# Stepwise mutation of a nanobody against an anti-sigma factor antagonist

The target is an anti-sigma factor antagonist from unclassified Candidatus Rokubacteria.

Target sequence: MEIAVRRESSLIIVDMAGEIDVNAVARIRDTLGDLTKAASPQIVVNLTGATYIDSSGLGILMAARREALKGGGRLALCGMTKDVRMVLELTRLNKFFEIYDDEATARARFT

Starting nanobody, numbered sequentially rather than by an antibody scheme: QVQLVESGGGLVQAGGSLRLSCAASGFTISDASTWWYRQAPGKEREWVAAIYADDGKTWYADSVKGRFTISRDNAKNTVYLQMNSLKPEDTAVYYCNVLDLSRGSTTPQYWGQGTQVTVSA

All structures and effects on binding described here are computed by a model, not measured.

## Step 1: Position 35

The first mutation is tryptophan 35 to lysine, in the binder's CDR1 loop, where the indole rests against target Asp54, Ser55 and Val87. Predicted affinity is lower, and the starting design remains the parent sequence. The variant cannot be placed reliably, but a flexible, charged chain is probably a poor substitute for a broad ring, even near an aspartate.

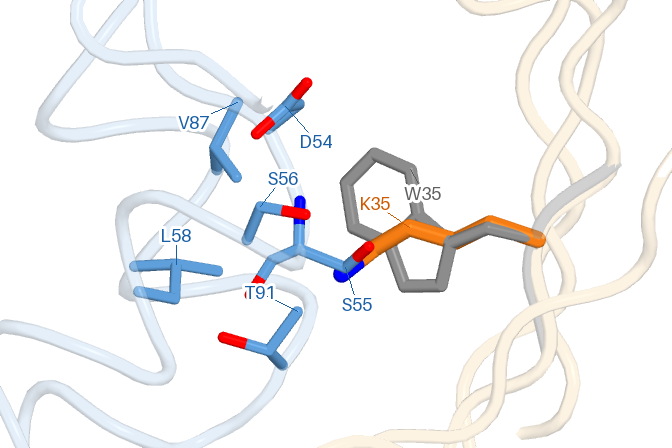
Tryptophan 35 (gray) to lysine (orange), overlaid on the parent pose, with target residues including Asp54, Ser55 and Val87 in blue. Throughout, dashed lines are the polar contacts of just the one model drawn; some don't hold up in repeat predictions, and the text doesn't count them.

## Step 2: Position 109

Glutamine 109 to asparagine shortens a CDR3 side chain that touches and hydrogen-bonds to target Ser56. Predicted affinity is much higher, and the variant becomes the parent sequence. Asn109 bonds instead to the backbone of target Ser55, while binder Pro108 gains contact with target Met62. The shorter amide may let the loop sit closer to this helix.

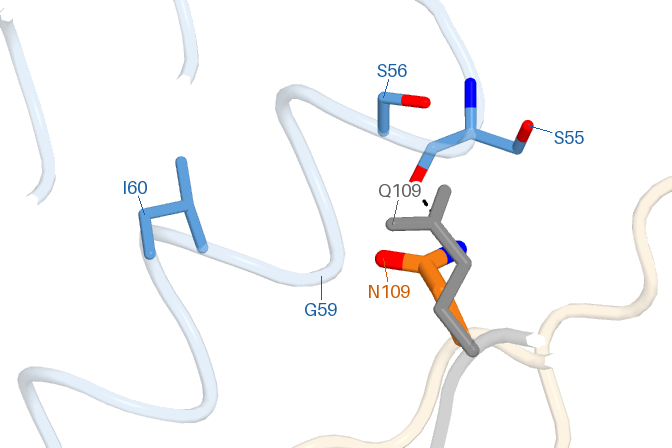
Glutamine 109 to asparagine, beside target Ser55, Ser56, Gly59 and Ile60.

## Step 3: Positions 106 and 107

Threonine 106 to leucine and threonine 107 to alanine alter CDR3 residues that graze target Arg66, the former also Ala63. The pair is rejected, with much lower predicted affinity. Leu106 lies against Arg66, but Ala107 has no lasting partner. Binder Pro108 loses target Gly59 and Met62, and binder Leu101 loses target Phe96, suggesting that one or both threonines support the loop's shape.

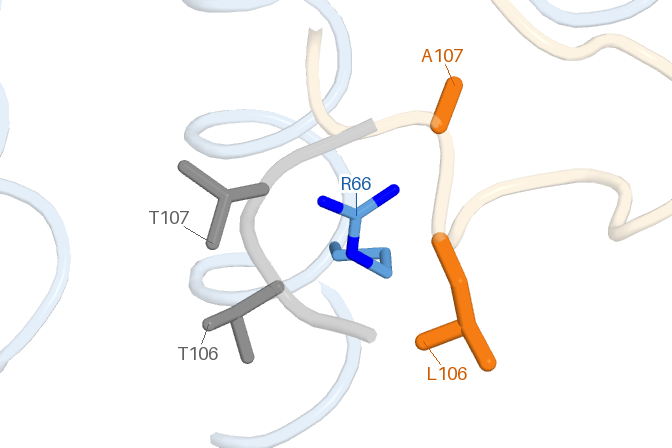
Threonine 106 to leucine and threonine 107 to alanine near target Arg66, with the parent overlaid on the new pose.

## Step 4: Positions 54 and 107

Aspartate 54 to glutamate, in CDR2, accompanies threonine 107 to aspartate. Binder Asp54 contacts target Arg92 and forms a salt bridge with it, while Thr107 skims target Arg66. Predicted affinity is essentially unchanged, so the parent sequence stays. Glu54 keeps the bridge and adds packing and a backbone hydrogen bond with target Leu90; Asp107 just reaches target Ala63. The added contacts bring no evident net benefit.

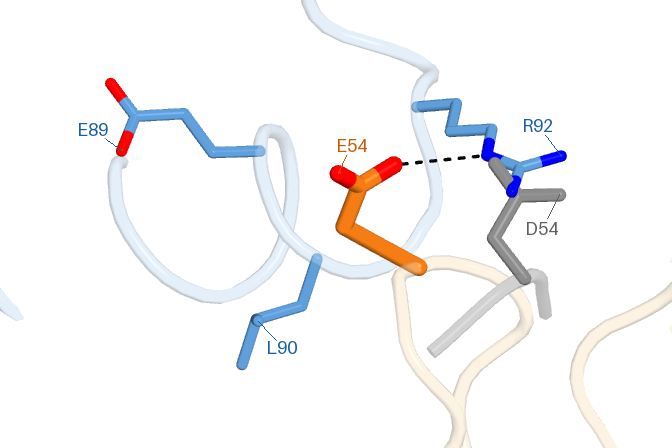
Aspartate 54 to glutamate near target Leu90 and Arg92, with the parent overlaid on the new pose.

## Step 5: Positions 52 and 102

This step combines tyrosine 52 to methionine with serine 102 to glycine. Binder Tyr52, in CDR2, covers target Leu90 and Thr91, whereas Ser102, in CDR3, has no persistent contact. Predicted affinity is higher, and both mutations are kept. Met52 retains both partners, and Gly102 remains unengaged. Binder Trp59 gains target Leu90, although binder Trp35 and Asp54 lose packing against target Val87 and Arg92, respectively. Flexible methionine may fit around Leu90 better, but this step cannot separate the mutations.

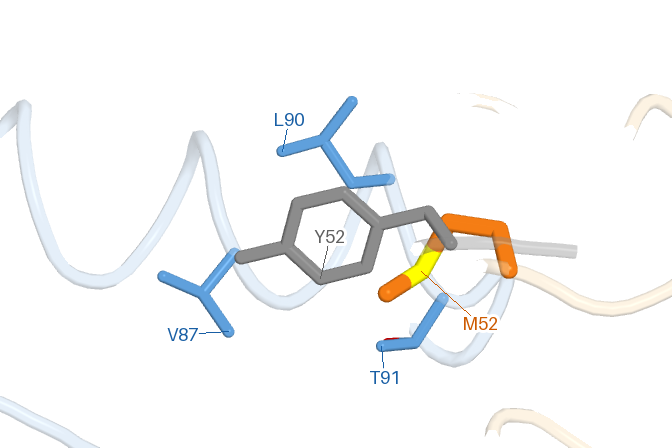
Tyrosine 52 to methionine, beside target Val87, Leu90 and Thr91.

## Step 6: Positions 97 and 104

Asparagine 97 to leucine and glycine 104 to aspartate both fall in CDR3. Asn97 hydrogen-bonds to target Ser55, and the Gly104 backbone to target Arg66. Predicted affinity is far lower, and neither is retained. No dependable complex emerges. Leucine cannot supply the amide's hydrogen bond, and aspartate may restrict a turn that glycine allows; either could be responsible.

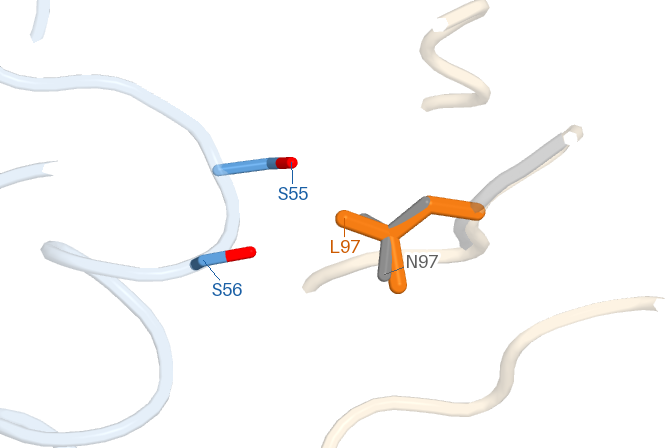
Asparagine 97 to leucine, overlaid on the parent pose near target Ser55 and Ser56.

## Step 7: Positions 101 and 105

Next in CDR3 come leucine 101 to alanine and serine 105 to leucine. Leu101 sits against target Met62 and Leu93, and Ser105 brushes target Arg66. With higher predicted affinity, this variant becomes the parent sequence. Both new residues touch the target only lightly, but binder Leu99 gains target Thr91 and Leu93, and binder Asp100 gains Met62. Less bulk at 101 may let its neighbours settle in, though Leu105 could also contribute.

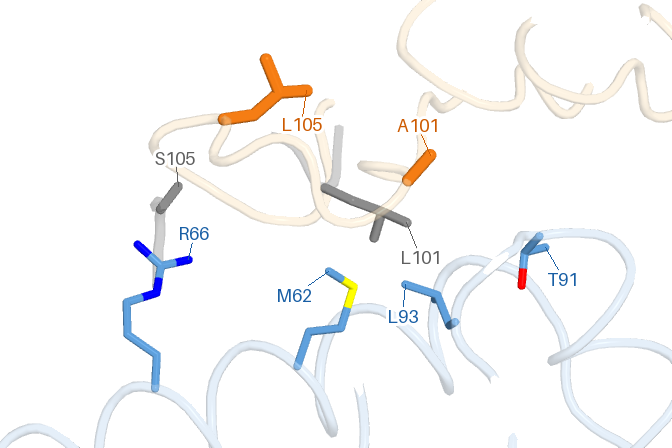
Leucine 101 to alanine and serine 105 to leucine, with target Met62, Arg66, Thr91 and Leu93.

## Step 8: Positions 53 and 103

Alanine 53 to threonine, in CDR2, is paired with arginine 103 to leucine, in CDR3. Ala53 grazes target Arg92, and Arg103 holds a like charge near it. Predicted affinity is lower, and the pair is dropped. Thr53 makes only faint contacts and Leu103 none that last. The salt bridge from binder Asp55 to Arg92 disappears, as does some packing by binder Met52 and Asp100, perhaps outweighing any relief of repulsion and the contacts gained elsewhere.

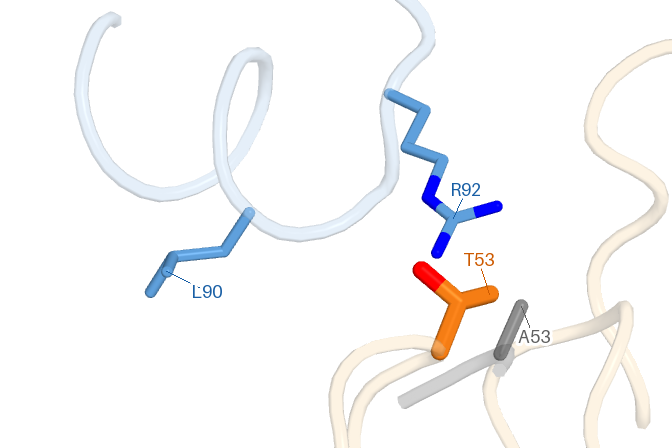
Alanine 53 to threonine, beside target Leu90 and Arg92.

## Step 9: Positions 99 and 100

The mutations are leucine 99 to arginine and aspartate 100 to methionine. Leu99 nestles among target Ser55, Leu58, Thr91 and Leu93, while Asp100 meets target Met62. The variant has much lower predicted affinity and is discarded. Its binding geometry is uncertain, but burying a charge among leucines is a plausible cost, as is losing Asp100.

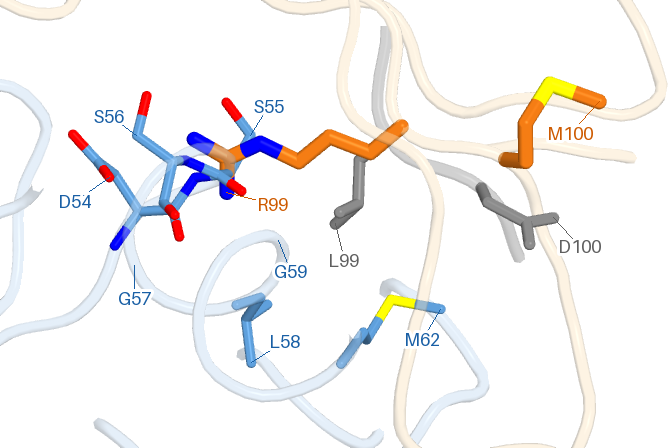
Leucine 99 to arginine and aspartate 100 to methionine, overlaid on the parent pose near target Ser55, Leu58 and Met62.

## Step 10: Positions 35 and 102

Tryptophan 35 to arginine comes with glycine 102 to phenylalanine. Trp35 lies against target Asp54 and Ser55, and Gly102 now skims target Met62, Leu93 and Phe96. Predicted affinity is far lower, leaving the parent sequence in place. The model finds no convincing arrangement. As in step 1, a positive charge seems unable to replace the indole, and phenylalanine may also crowd CDR3.

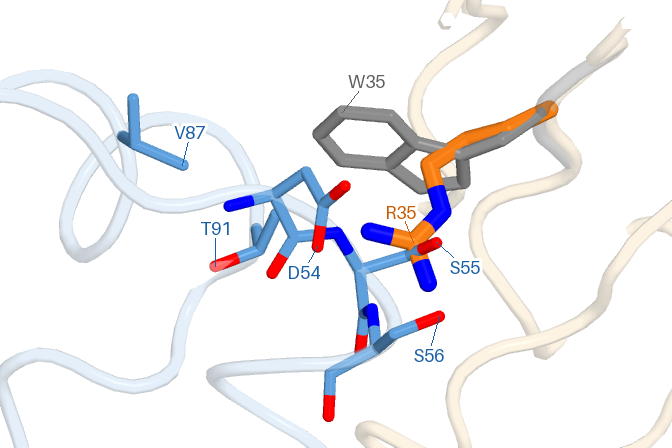
Tryptophan 35 to arginine, overlaid on the parent pose near target Asp54, Ser55 and Val87.

## Step 11: Positions 105 and 109

Leucine 105 to tyrosine and asparagine 109 to tyrosine introduce two aromatic rings. Leu105 lightly touches target Arg66, and Asn109 bonds to the backbone of target Ser55. The result is much lower predicted affinity, and both are rejected. Neither tyrosine engages the target consistently. The ring at 109 is probably too large to reproduce the amide's close hydrogen bond.

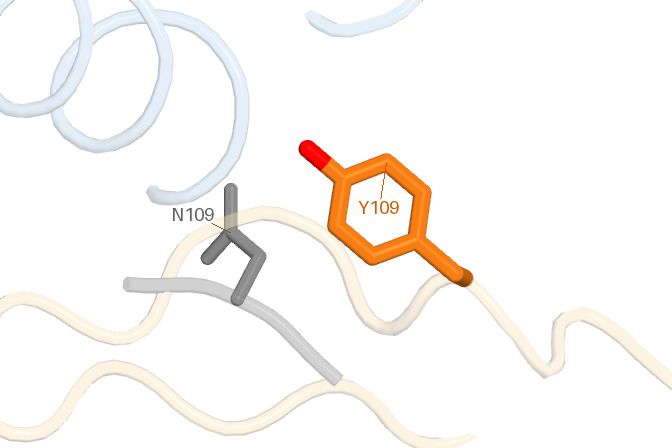
Asparagine 109 to tyrosine, with the parent overlaid on the new pose and no target residue near enough to draw.

## Step 12: Positions 55 and 100

Aspartate 55 to glutamate lengthens a CDR2 residue salt-bridged to target Arg92, and aspartate 100 to tryptophan enlarges one touching target Met62. Predicted affinity is far lower, so the parent sequence stands. Without a trustworthy structure, contacts cannot explain the loss. Tryptophan may not fit beside Met62, or glutamate may misplace the charge.

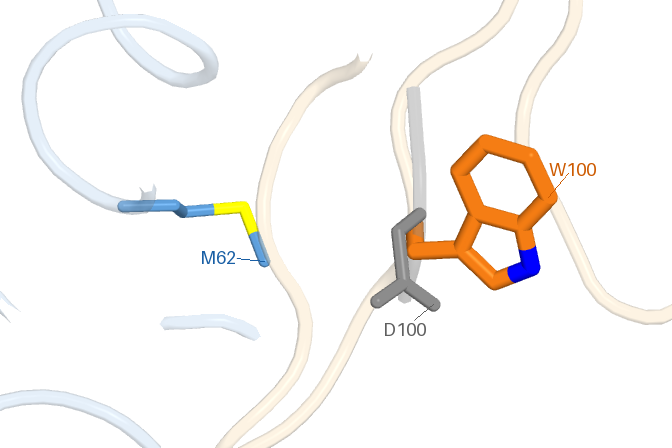
Aspartate 100 to tryptophan, overlaid on the parent pose beside target Met62.

## Step 13: Positions 97 and 109

Asparagine 97 to threonine and asparagine 109 to lysine replace two amides that hydrogen-bond to target Ser55. Together they give much lower predicted affinity and are set aside. The complex is poorly defined, but threonine may be too short, and lysine too long, to preserve those bonds.

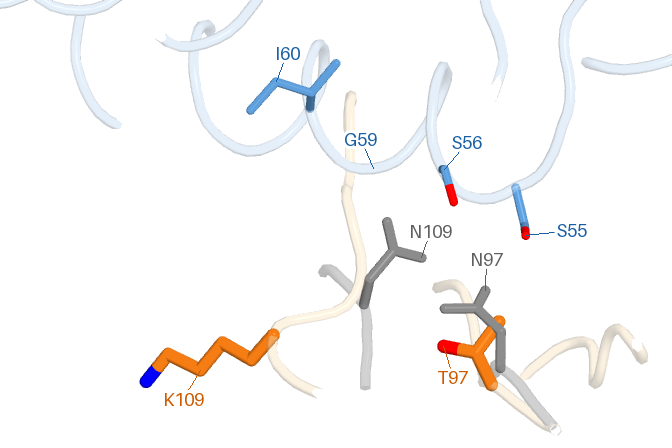
Asparagine 97 to threonine and asparagine 109 to lysine, overlaid on the parent pose near target Ser55 and Ser56.

## Step 14: Positions 99 and 100

Leucine 99 to glutamine and aspartate 100 to serine put neutral, polar groups where the binder meets target Leu58, Leu93 and Met62. Predicted affinity is much lower, and neither carries forward. No reliable placement is found. Taken with step 9, this suggests a need for hydrophobicity at 99, although both variants also remove Asp100.

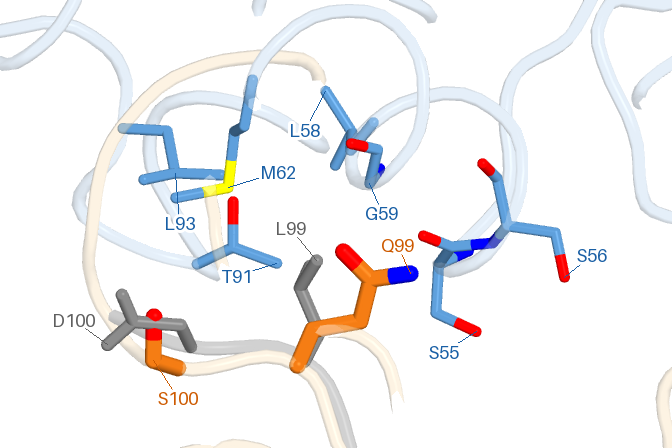
Leucine 99 to glutamine and aspartate 100 to serine, overlaid on the parent pose near target Leu58, Met62 and Leu93.

## Step 15: Positions 105 and 109

Leucine 105 to serine and asparagine 109 to glutamine restore two starting residues, at sites that brush target Arg66 and bond to target Ser55, respectively. Predicted affinity is far lower, and the parent sequence is retained. Ser105 has no stable partner, while Gln109 bonds to the backbone of target Ser56 and touches target Gly59. Binder Asp100 loses target Met62, so the loop may shift unfavourably despite new contacts elsewhere.

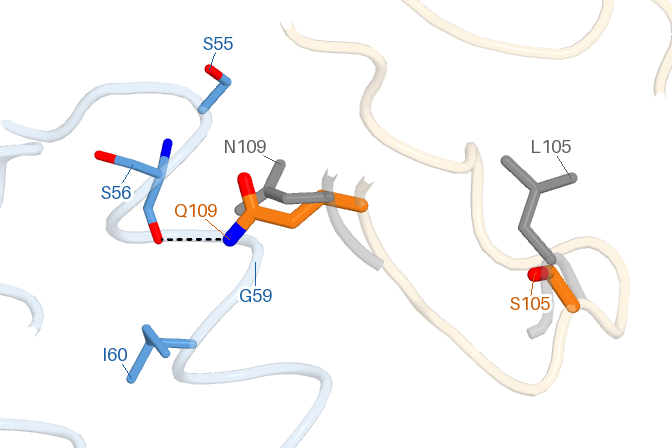
Leucine 105 to serine and asparagine 109 to glutamine, with target Ser55, Ser56 and Gly59.

## Step 16: Position 52

Methionine 52 to tyrosine alone reverts the binder residue lying against target Leu90 and Thr91. The reversion has lower predicted affinity, so methionine stays. Tyrosine touches the same partners, but binder Trp59 loses Leu90 while binder Trp35 regains target Val87. This isolates a benefit of methionine, which may leave room for Trp59 to reach Leu90.

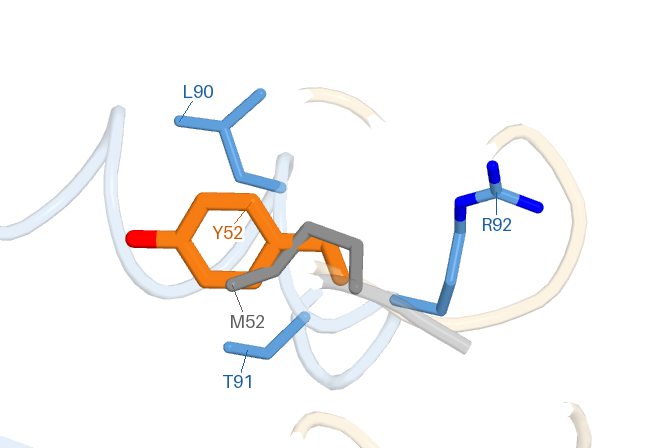
Methionine 52 to tyrosine, beside target Leu90, Thr91 and Arg92.

## Step 17: Positions 52 and 109

Methionine 52 to tyrosine now joins asparagine 109 to glutamine, changing the residues that contact target Leu90 and Thr91 and the target Ser55 backbone. Predicted affinity is lower, and neither is adopted. Tyrosine keeps methionine's partners, and Gln109 again moves to target Ser56 and Gly59. The loss is milder than in step 15, suggesting that glutamine's cost depends on context or that Leu105 also matters.

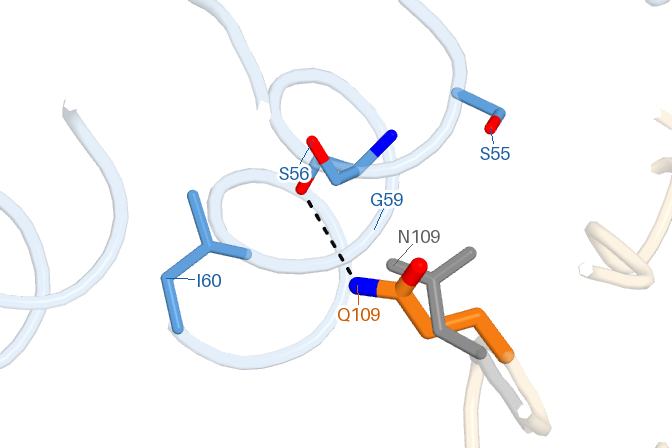
Asparagine 109 to glutamine, beside target Ser55, Ser56 and Gly59.

## Step 18: Positions 53 and 103

Alanine 53 to lysine and arginine 103 to proline relocate a positive charge around target Arg92, which Ala53 grazes and Arg103 approaches. The parent sequence stays, as predicted affinity is lower. Lys53 rests against Arg92, Pro103 makes no sustained contact, and binder Leu99 loses target Leu93. Repulsion from lysine or distortion of CDR3 by proline could account for this.

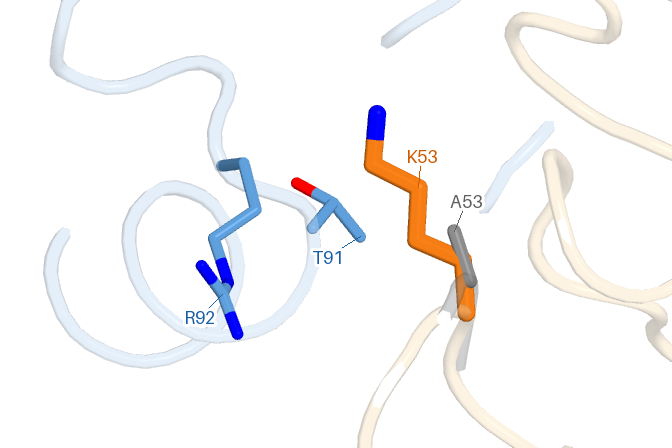
Alanine 53 to lysine, beside target Thr91 and Arg92.

## Step 19: Positions 107 and 108

Threonine 107 to isoleucine is combined with proline 108 to glycine. Thr107 skims target Arg66, while Pro108 lies across target Gly59, Met62, Ala63 and Arg66. Predicted affinity is much lower, and the pair is rejected. Ile107 reaches target Met62 and Phe96, but Gly108 keeps only a trace of contact, and binder Leu99 and Asp100 lose target Thr91 and Met62, respectively. Proline probably supplies both surface and rigidity, though its effect is not isolated.

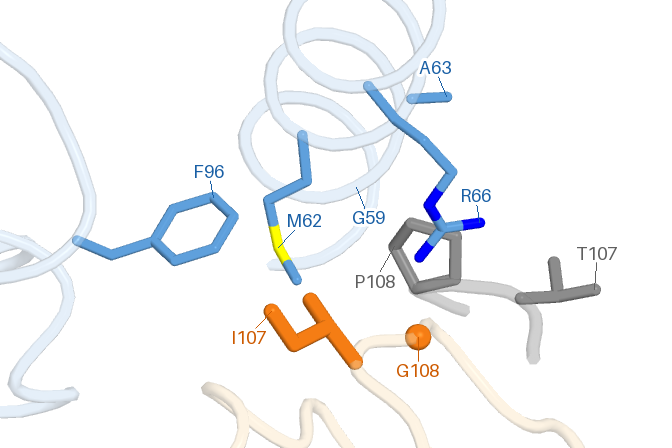
Threonine 107 to isoleucine and proline 108 to glycine, with target Gly59, Met62, Ala63, Arg66 and Phe96.

## The resulting design and the target's preferences

The best design comes from step 7 and has much higher predicted affinity than the start, with a confidently modelled interface. It carries tyrosine 52 to methionine, leucine 101 to alanine, serine 102 to glycine, serine 105 to leucine and glutamine 109 to asparagine.

Final sequence: QVQLVESGGGLVQAGGSLRLSCAASGFTISDASTWWYRQAPGKEREWVAAIMADDGKTWYADSVKGRFTISRDNAKNTVYLQMNSLKPEDTAVYYCNVLDAGRGLTTPNYWGQGTQVTVSA

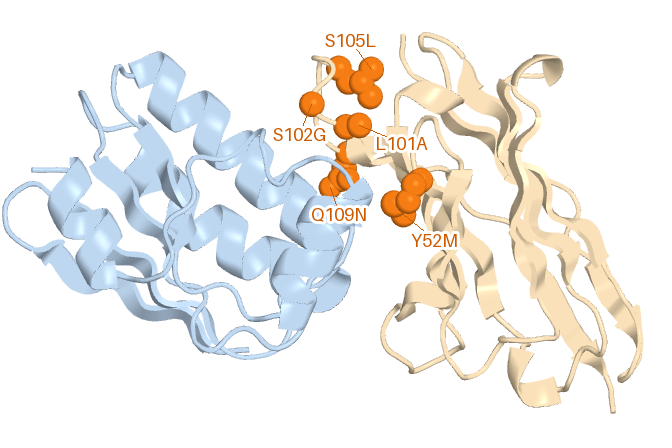
The final complex, with the target pale blue, the binder pale orange and the mutated side chains as orange spheres.

The predictions favor close hydrogen bonding around target Ser55, supplied by binder Tyr37, Asn97 and Asn109, with Trp35 alongside. Asparagine at 109 and methionine at 52 are the improvements supported by single mutations. Binder framework residues Tyr37, Glu44, Arg45 and Trp111 cover target Val22 and Asn23, but are never varied.

Elsewhere, the favored binder places hydrophobic side chains on exposed nonpolar patches: Met52 and Trp59 on target Leu90, Leu99 between target Leu58 and Leu93, and Pro108 along the helix bearing target Met62. Binder Asp54 and Asp55 pair with target Arg92, while Asp100 and small residues at 101 and 102 appear to suit the CDR3 fit.

The predictions disfavor positive charge at binder position 35 and longer side chains at 109. On the weaker evidence of paired mutations, they also disfavor polar residues at 99, larger residues at 53, and replacement of Asn97, Asp100 or Pro108. New contacts made at the expense of existing CDR3 packing tend to come with lower predicted affinity.